# A nanobody interface on the Mycobacteriaceae terminase small subunit

A glutamate at the end of a helix, ringed by hydrogen bonds from the nanobody's CDR2 loop, is the most distinctive residue of this site on the terminase small subunit from Mycobacteriaceae. All structures and outcomes described here are computational predictions assessed at the interface, not measurements.

Target sequence: MPTKPRGLKAAGTRLWETVNDEFDLDNEPHKLEVLTHACRVSDAVAKLERAAAKEPLTAKGSTGQLVIHPLIGEVRAQRALLAQLIARLNFEGQEAD

Starting nanobody (VHH): QVQLQESGGGLVQAGGSLRLSCTTSGFTSGLTIYSWFRQAPGEEREFVGEIGYSGRYIRYADSVKGRFTISRDNAKNTFYLQMNSLKTEDTAVYYCARASIYVPNPATNPDVPWGQGTQVTVSS

Here is the predicted structure of the unmutated complex.
Amino acid sequence: MPTKPRGLKAAGTRLWETVNDEFDLDNEPHKLEVLTHACRVSDAVAKLERAAAKEPLTAKGSTGQLVIHPLIGEVRAQRALLAQLIARLNFEGQEAD
Amino acid sequence: QVQLQESGGGLVQAGGSLRLSCTTSGFTSGLTIYSWFRQAPGEEREFVGEIGYSGRYIRYADSVKGRFTISRDNAKNTFYLQMNSLKTEDTAVYYCARASIYVPNPATNPDVPWGQGTQVTVSS
Repeated sequence: MPTKPRGLKAAGTRLWETVNDEFDLDNEPHKLEVLTHACRVSDAVAKLERAAAKEPLTAKGSTGQLVIHPLIGEVRAQRALLAQLIARLNFEGQEAD
Repeated sequence: QVQLQESGGGLVQAGGSLRLSCTTSGFTSGLTIYSWFRQAPGEEREFVGEIGYSGRYIRYADSVKGRFTISRDNAKNTFYLQMNSLKTEDTAVYYCARASIYVPNPATNPDVPWGQGTQVTVSS
């Protein structure tokens, strides 16, 4: 079982534990580096999701126009980054028995 | 659309046992996490425990460790919560949920589907 990185919060810890319990990364140090980054992004997503849940979908821009609230856009961007990092781990590889 | 249905709730005396089931439909994969939550009257929804697709990842809230056991049967698209040594503070509506590992916190993601809930009442 690989050593968990320091400083992970609840979401990052959950992702680390889920992946290392469900999959074997003991001999794949490159994937562990990608996973470490994914866990930190997962913590950031969780924090942004909590903040965004307190806000309306739209806000007023600098000229009074309606725009999507900046937190909503940032949540979507960080979710996309998280999905990309997890995809790089390639858990869908072929494992025939 | 993913659907979830809890069953197995009921009235039980303290010290007793119940087994809840959650049947789910739709696509599942090795990236799926199955979760149980509960909500007592006047309280927020509380994490109970969760299990990964392979069954190797399992996690419980401190308040239920040693008393509750989560399991799953991927062939039946069903996962379970075995509740032993029940206490009156376990009285709640129990909800099941599922999401991928891409979802950092299912409780705060509005896209995560939930079941309708099943009432568990523990009398003293």

Numbering is sequential along each chain and follows no antibody scheme. The glutamate is target Glu22, which hydrogen-bonds with binder Tyr53, Ser54, Arg56 and Tyr57. Binder Glu50 and Arg59 form salt bridges with target Arg14 and Glu17, respectively, while CDR1 and CDR3 meet largely nonpolar surfaces. Each candidate carries mutations in the binder and is compared with the reference, the best design so far, which is initially the starting nanobody.

## CDR2 along the Arg14–Glu22 helix

Glu50→Gln gives a far poorer predicted binder. The original glutamate lies against target Arg14 and forms a salt bridge with it, whereas the candidate cannot be placed reliably on the target. Glutamine has nearly the same shape but no charge, which suggests that the charge pairing matters.

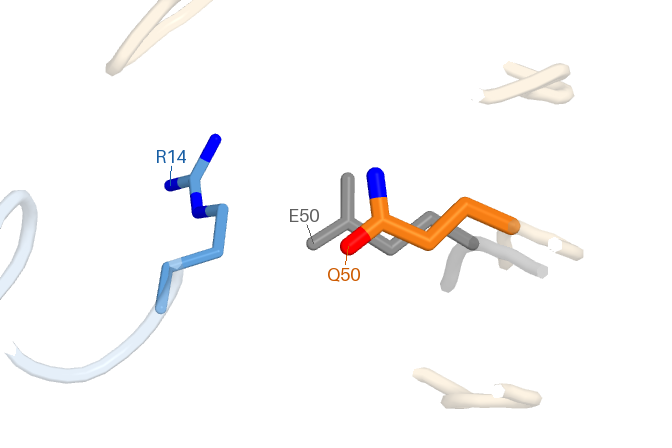
Glu50→Gln beside target Arg14, with the old side chain in gray, the new one in orange and the target in blue. Dashes in these pictures mark polar contacts in a single prediction; the text follows the consensus of the predictions, so the two can differ.

With Tyr57→Leu, the modelled interface deteriorates sharply. The tyrosine spans target Glu17, Thr18, Asp21 and Glu22 and makes a backbone hydrogen bond to Glu22. No dependable binding arrangement emerges with leucine, which probably cannot cover the helix as the broad aromatic ring does. Tyr57 stays.

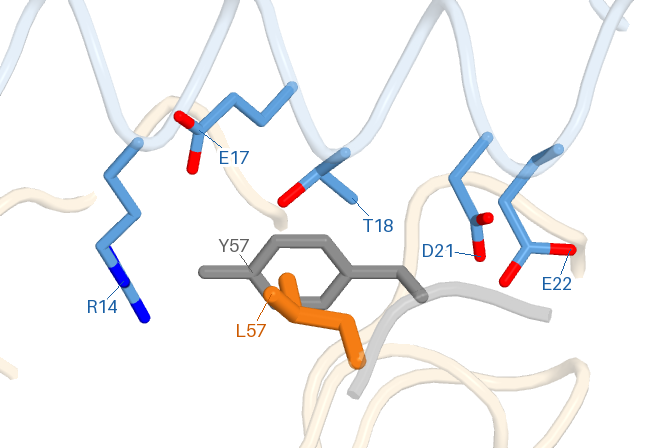
Tyr57→Leu with target Arg14, Glu17, Thr18, Asp21 and Glu22.

## The CDR3 flank and CDR1

Ala107→Leu improves the modelled interface and becomes the reference. Neither side chain touches the target consistently, but neighbouring binder Thr108 now rests against target Glu49 and gains a backbone hydrogen bond to target Arg79. The benefit therefore appears indirect, perhaps because the larger side chain helps position CDR3.

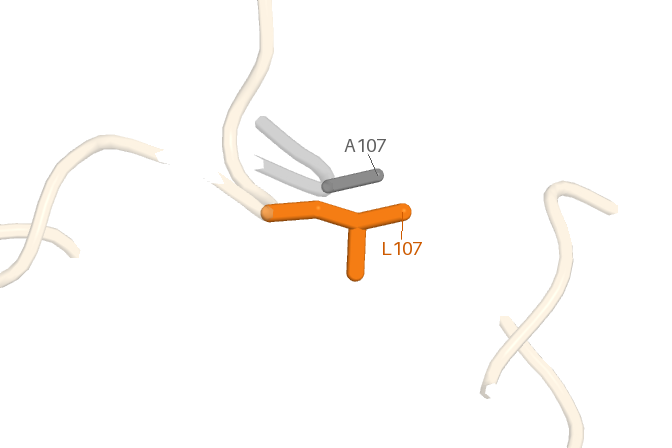
Ala107→Leu, with no target residue near enough to be drawn.

The Asn109→Asp candidate is a poorer predicted binder and is set aside. Asparagine grazes target Glu49 and Arg79; aspartate keeps only the marginal contact with Arg79. Elsewhere, binder Ile101 gains target Val19, and binder Leu31 loses target Phe91. The new charge forms no salt bridge and may be unwelcome near Glu49.

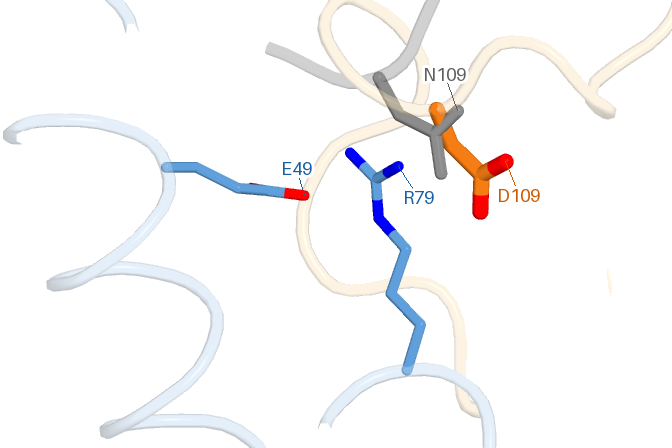
Asn109→Asp with target Glu49 and Arg79.

Leu31→Ser leaves the modelled interface about as good as before, so the reference stands. Leucine contacts target Phe23 and Phe91, while the small, polar serine has no lasting partner. Binder Pro104 gains contact with target Leu82. Either that gain compensates, or the contact with the aromatic pair contributes little.

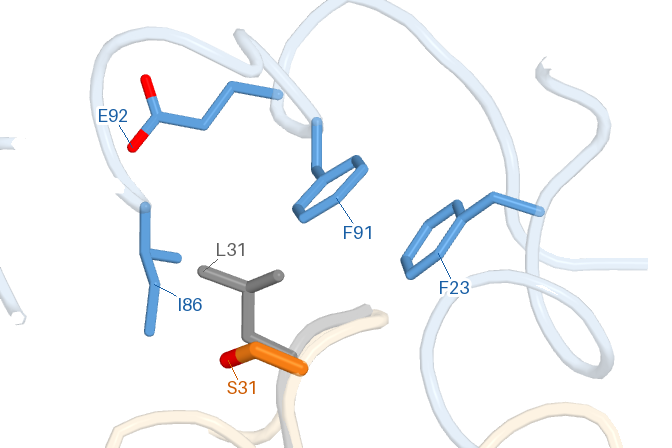
Leu31→Ser with target Phe23, Ile86, Phe91 and Glu92.

Thr108→Leu + Asn109→Asp is level with the reference in predicted binding and is not adopted. Leu108 gives up threonine's hydrogen bond to target Glu49 but keeps the packing there and the backbone bond to target Arg79. Asp109 again only brushes Arg79. Since the aspartate alone is unfavorable, the leucine seems to offset its cost.

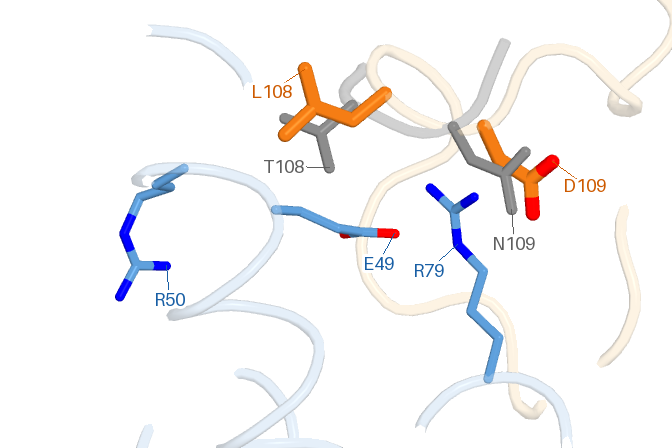
Thr108→Leu + Asn109→Asp with target Glu49, Arg50 and Arg79.

## CDR2 and the acidic patch

The modelled interface deteriorates with Arg59→Tyr. In the reference, arginine lies along target Glu17 and forms salt bridges with Glu17 and Asp21. Tyrosine makes no persistent contact, and binder Ile101 also loses target Leu15. A flexible, positive side chain appears to suit this acidic patch better than a neutral ring, and Arg59 is retained.

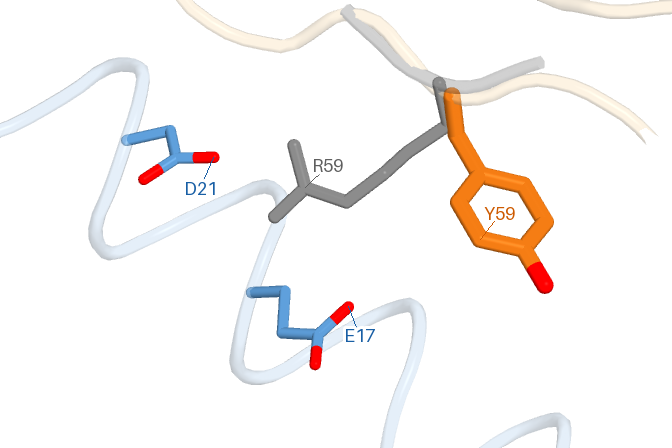
Arg59→Tyr with target Glu17 and Asp21.

Gly52→Asp yields a much poorer predicted binder. Glycine only just reaches target Glu22, and the candidate has no trustworthy placement. Aspartate adds both bulk and negative charge beside an acidic stretch, so crowding or repulsion is plausible, as is a change in loop shape on losing glycine.

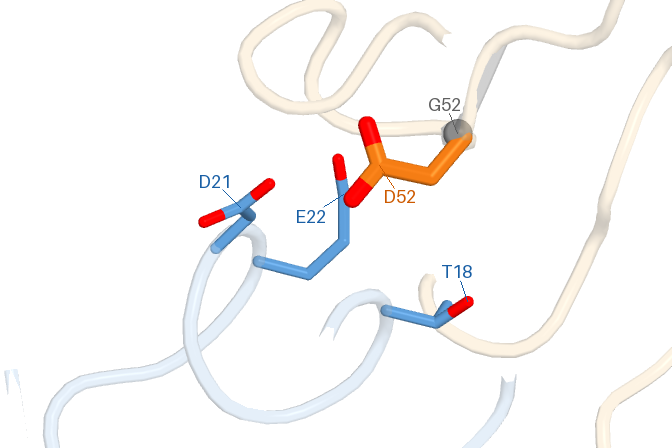
Gly52→Asp laid onto the earlier design's pose, with target Thr18, Asp21 and Glu22.

## CDR1 and the CDR3 contacts around Glu49

Gly30→Arg + Thr108→Leu makes no appreciable difference to predicted binding, and neither mutation is kept. Where glycine skims target Phe23, arginine packs against it and hydrogen-bonds to the backbone of target Glu22, but binder Arg56 and Tyr57 lose their bonds to Glu22. Leu108 loses the hydrogen bond to target Glu49, lies against Glu49 and Arg50, and retains the backbone bond to Arg79. Gains and losses may cancel.

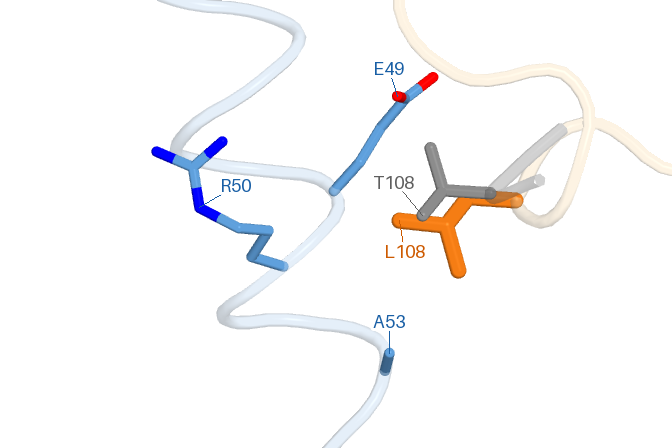
The Thr108→Leu mutation of this pair, with target Glu49, Arg50 and Ala53.

With Asn105→Leu, the candidate is a far poorer predicted binder. Asparagine has only a glancing contact with target Glu49, yet its replacement leaves the nanobody without a reliable position on the target. The contacts do not explain so large an effect; the asparagine may support the shape of CDR3.

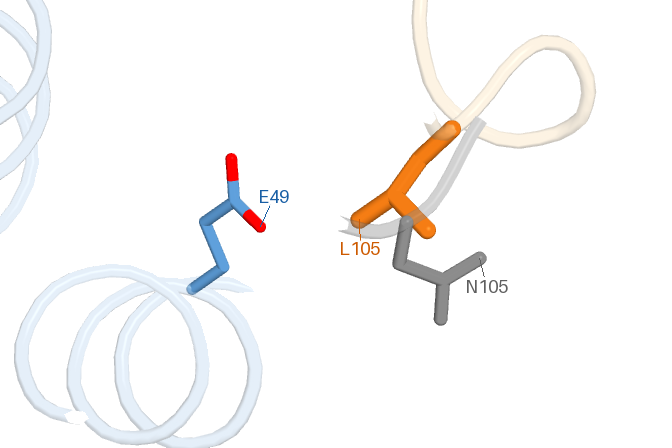
Asn105→Leu beside target Glu49.

Val103→Glu causes the modelled interface to deteriorate greatly. Valine's backbone hydrogen-bonds to target Arg14, whereas glutamate holds no stable contact, and the backbone bond from binder Thr108 to target Arg79 also disappears. A nearby arginine thus does not guarantee a salt bridge, and the charged side chain may instead displace the loop.

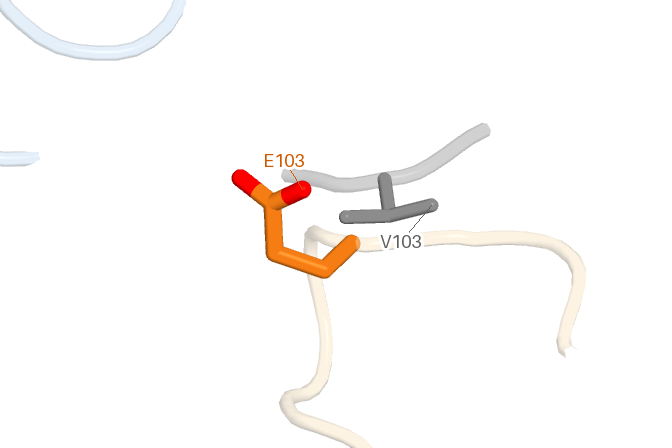
Val103→Glu, with no target residue close enough to be shown.

Leu31→Thr + Pro104→Val produces a better predicted binder and is carried forward as the reference. Thr31 preserves contact with target Phe23 and Phe91. Val104 reaches target Ser42, Val45 and Ala46, where the preceding reference's proline meets only Val45. Binder Ile101 gains target Val19, while binder Tyr57 and Thr108 stop packing against target Glu17 and Glu49, respectively. Valine's broader fit against small helix residues is a plausible cause, but neither mutation is tested alone.

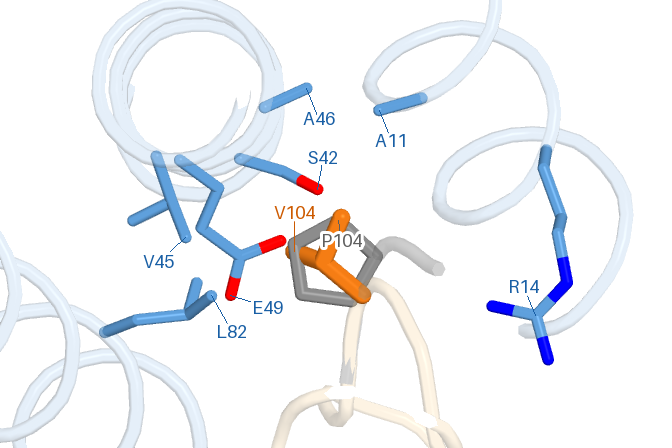
The Pro104→Val mutation of this pair, with target Ala11, Arg14, Ser42, Val45, Ala46, Glu49 and Leu82.

Thr108→Leu on its own improves the modelled interface and joins the reference. Threonine's hydrogen bond to target Glu49 gives way to packing against that residue, and the backbone bond to target Arg79 persists, although binder Ile33 loses target Thr18. Leucine probably suits the nonpolar stem of the glutamate. In the earlier pairs, the accompanying mutations may have masked this benefit.

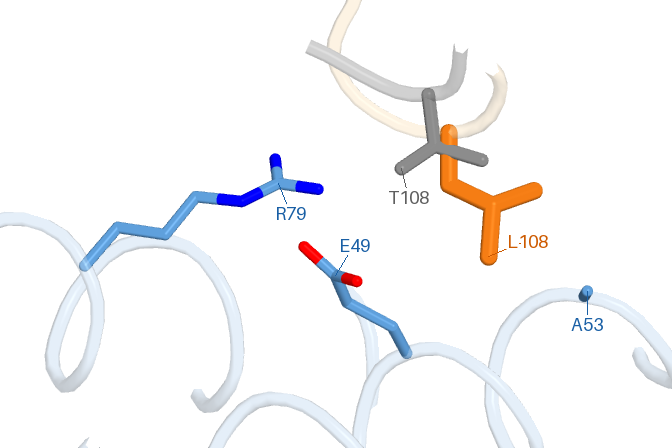
Thr108→Leu with target Glu49, Ala53 and Arg79.

## CDR1 and CDR2 around Glu22

Glu50→Tyr + Tyr57→Trp is a much poorer predicted binder. In the reference, Glu50 pairs with target Arg14, and Tyr57 covers target Thr18, Asp21 and Glu22. The candidate cannot be positioned with confidence. Loss of the negative charge would agree with the Glu50→Gln result, but the effect of the bulkier tryptophan cannot be separated from it.

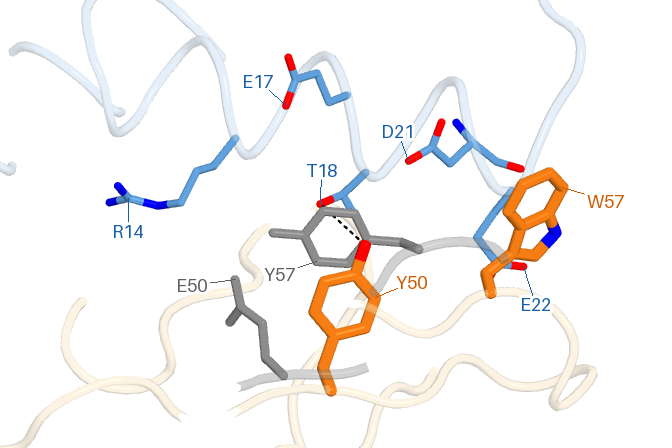
Glu50→Tyr + Tyr57→Trp with target Arg14, Glu17, Thr18, Asp21 and Glu22.

When Gly30→Arg is made alone, the modelled interface deteriorates severely. Glycine lightly touches target Glu22 and Phe23; arginine again bonds to the Glu22 backbone and lies against Phe23. Binder Arg56 and Tyr57 again lose their hydrogen bonds to Glu22, and new packing on target Glu17, Thr18 and Asp21 does not compensate. Arginine appears to compete with CDR2 for Glu22. Introducing Leu108 at the same time may have hidden this cost earlier, although that reference also differs.

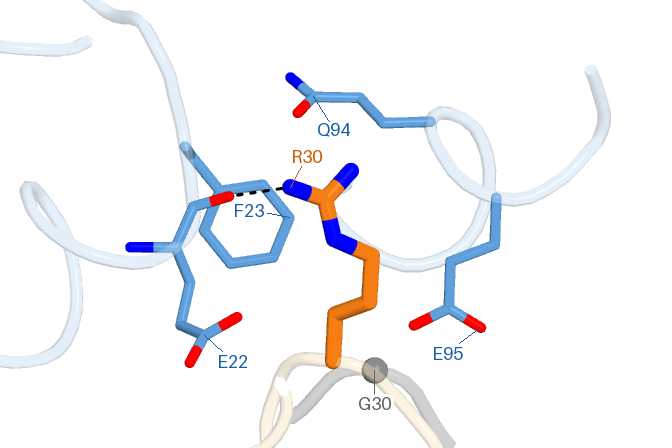
Gly30→Arg with target Glu22, Phe23, Gln94 and Glu95.

Predicted binding is essentially unchanged by Ser54→Thr, and serine stays. Threonine maintains the backbone and side-chain hydrogen bonds to target Glu22 and adds packing against it. The shared hydroxyl probably accounts for the tolerance, while the extra methyl group brings no evident benefit.

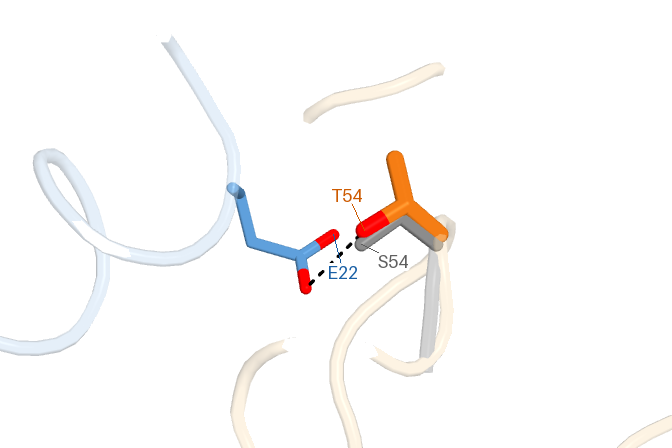
Ser54→Thr beside target Glu22.

With Tyr53→His, the modelled interface holds steady, and the reference is retained. Both residues bond to target Glu22 through their backbone, and binder Ile33 regains contact with target Thr18. A main-chain interaction plausibly explains why one ring can stand in for the other.

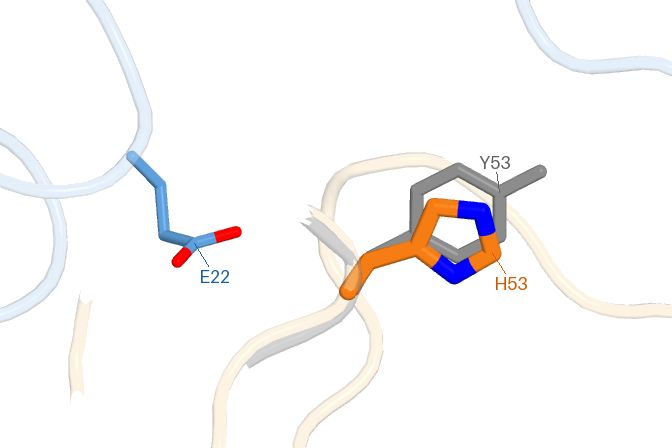
Tyr53→His beside target Glu22.

## The whole interface

The best design carries Leu31→Thr + Pro104→Val + Ala107→Leu + Thr108→Leu. It is a far better predicted binder than the starting nanobody, and its interface is modelled with confidence.

Final sequence: QVQLQESGGGLVQAGGSLRLSCTTSGFTSGTTIYSWFRQAPGEEREFVGEIGYSGRYIRYADSVKGRFTISRDNAKNTFYLQMNSLKTEDTAVYYCARASIYVVNPLLNPDVPWGQGTQVTVSS

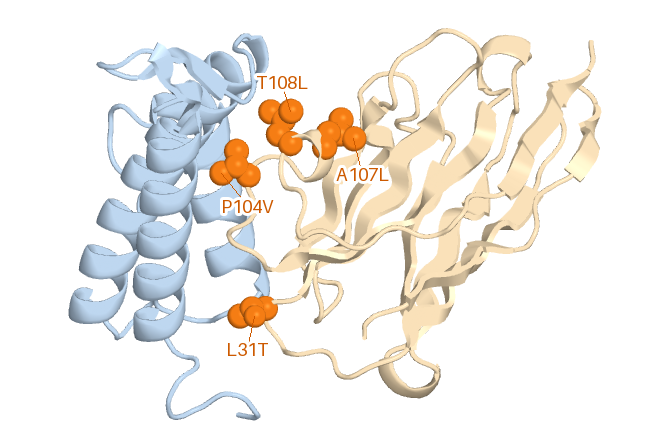
The final complex, with the target in pale blue, the binder in pale orange and the side chains that differ from the start as orange spheres.

The predictions favor a binder that preserves the CDR2 contacts along the target's Arg14–Glu22 helix. This means a negative charge at binder position 50 for Arg14, tyrosine at 57 across the helix, glycine at 52, and undisturbed hydrogen bonds from positions 53, 54, 56 and 57 to Glu22. Position 53 accepts tyrosine or histidine, and 54 accepts serine or threonine. Arginine is preferred to tyrosine at 59, although in the final model it sits near the like charge of target Arg14 without its earlier salt bridges, so its role is uncertain.

In CDR3, the predictions favor nonpolar side chains at selected positions: leucine at 107, apparently acting indirectly, and leucine at 108 against target Glu49, with its backbone bonded to Arg79. Valine at 104, against target Ser42, Val45 and Ala46, is favored together with threonine at the tolerant CDR1 position 31. Binder Ile101 covers target Thr18 and Val19, and binder Tyr102 covers target Leu82, Ala83 and Ile86, but neither is varied here.

The predictions disfavor removing the charge at binder position 50, adding acidic side chains at 52, 103 or 109, and placing leucine at 57 or 105. They also disfavor arginine at 30, whose new contacts appear to come at the expense of the hydrogen bonds around target Glu22.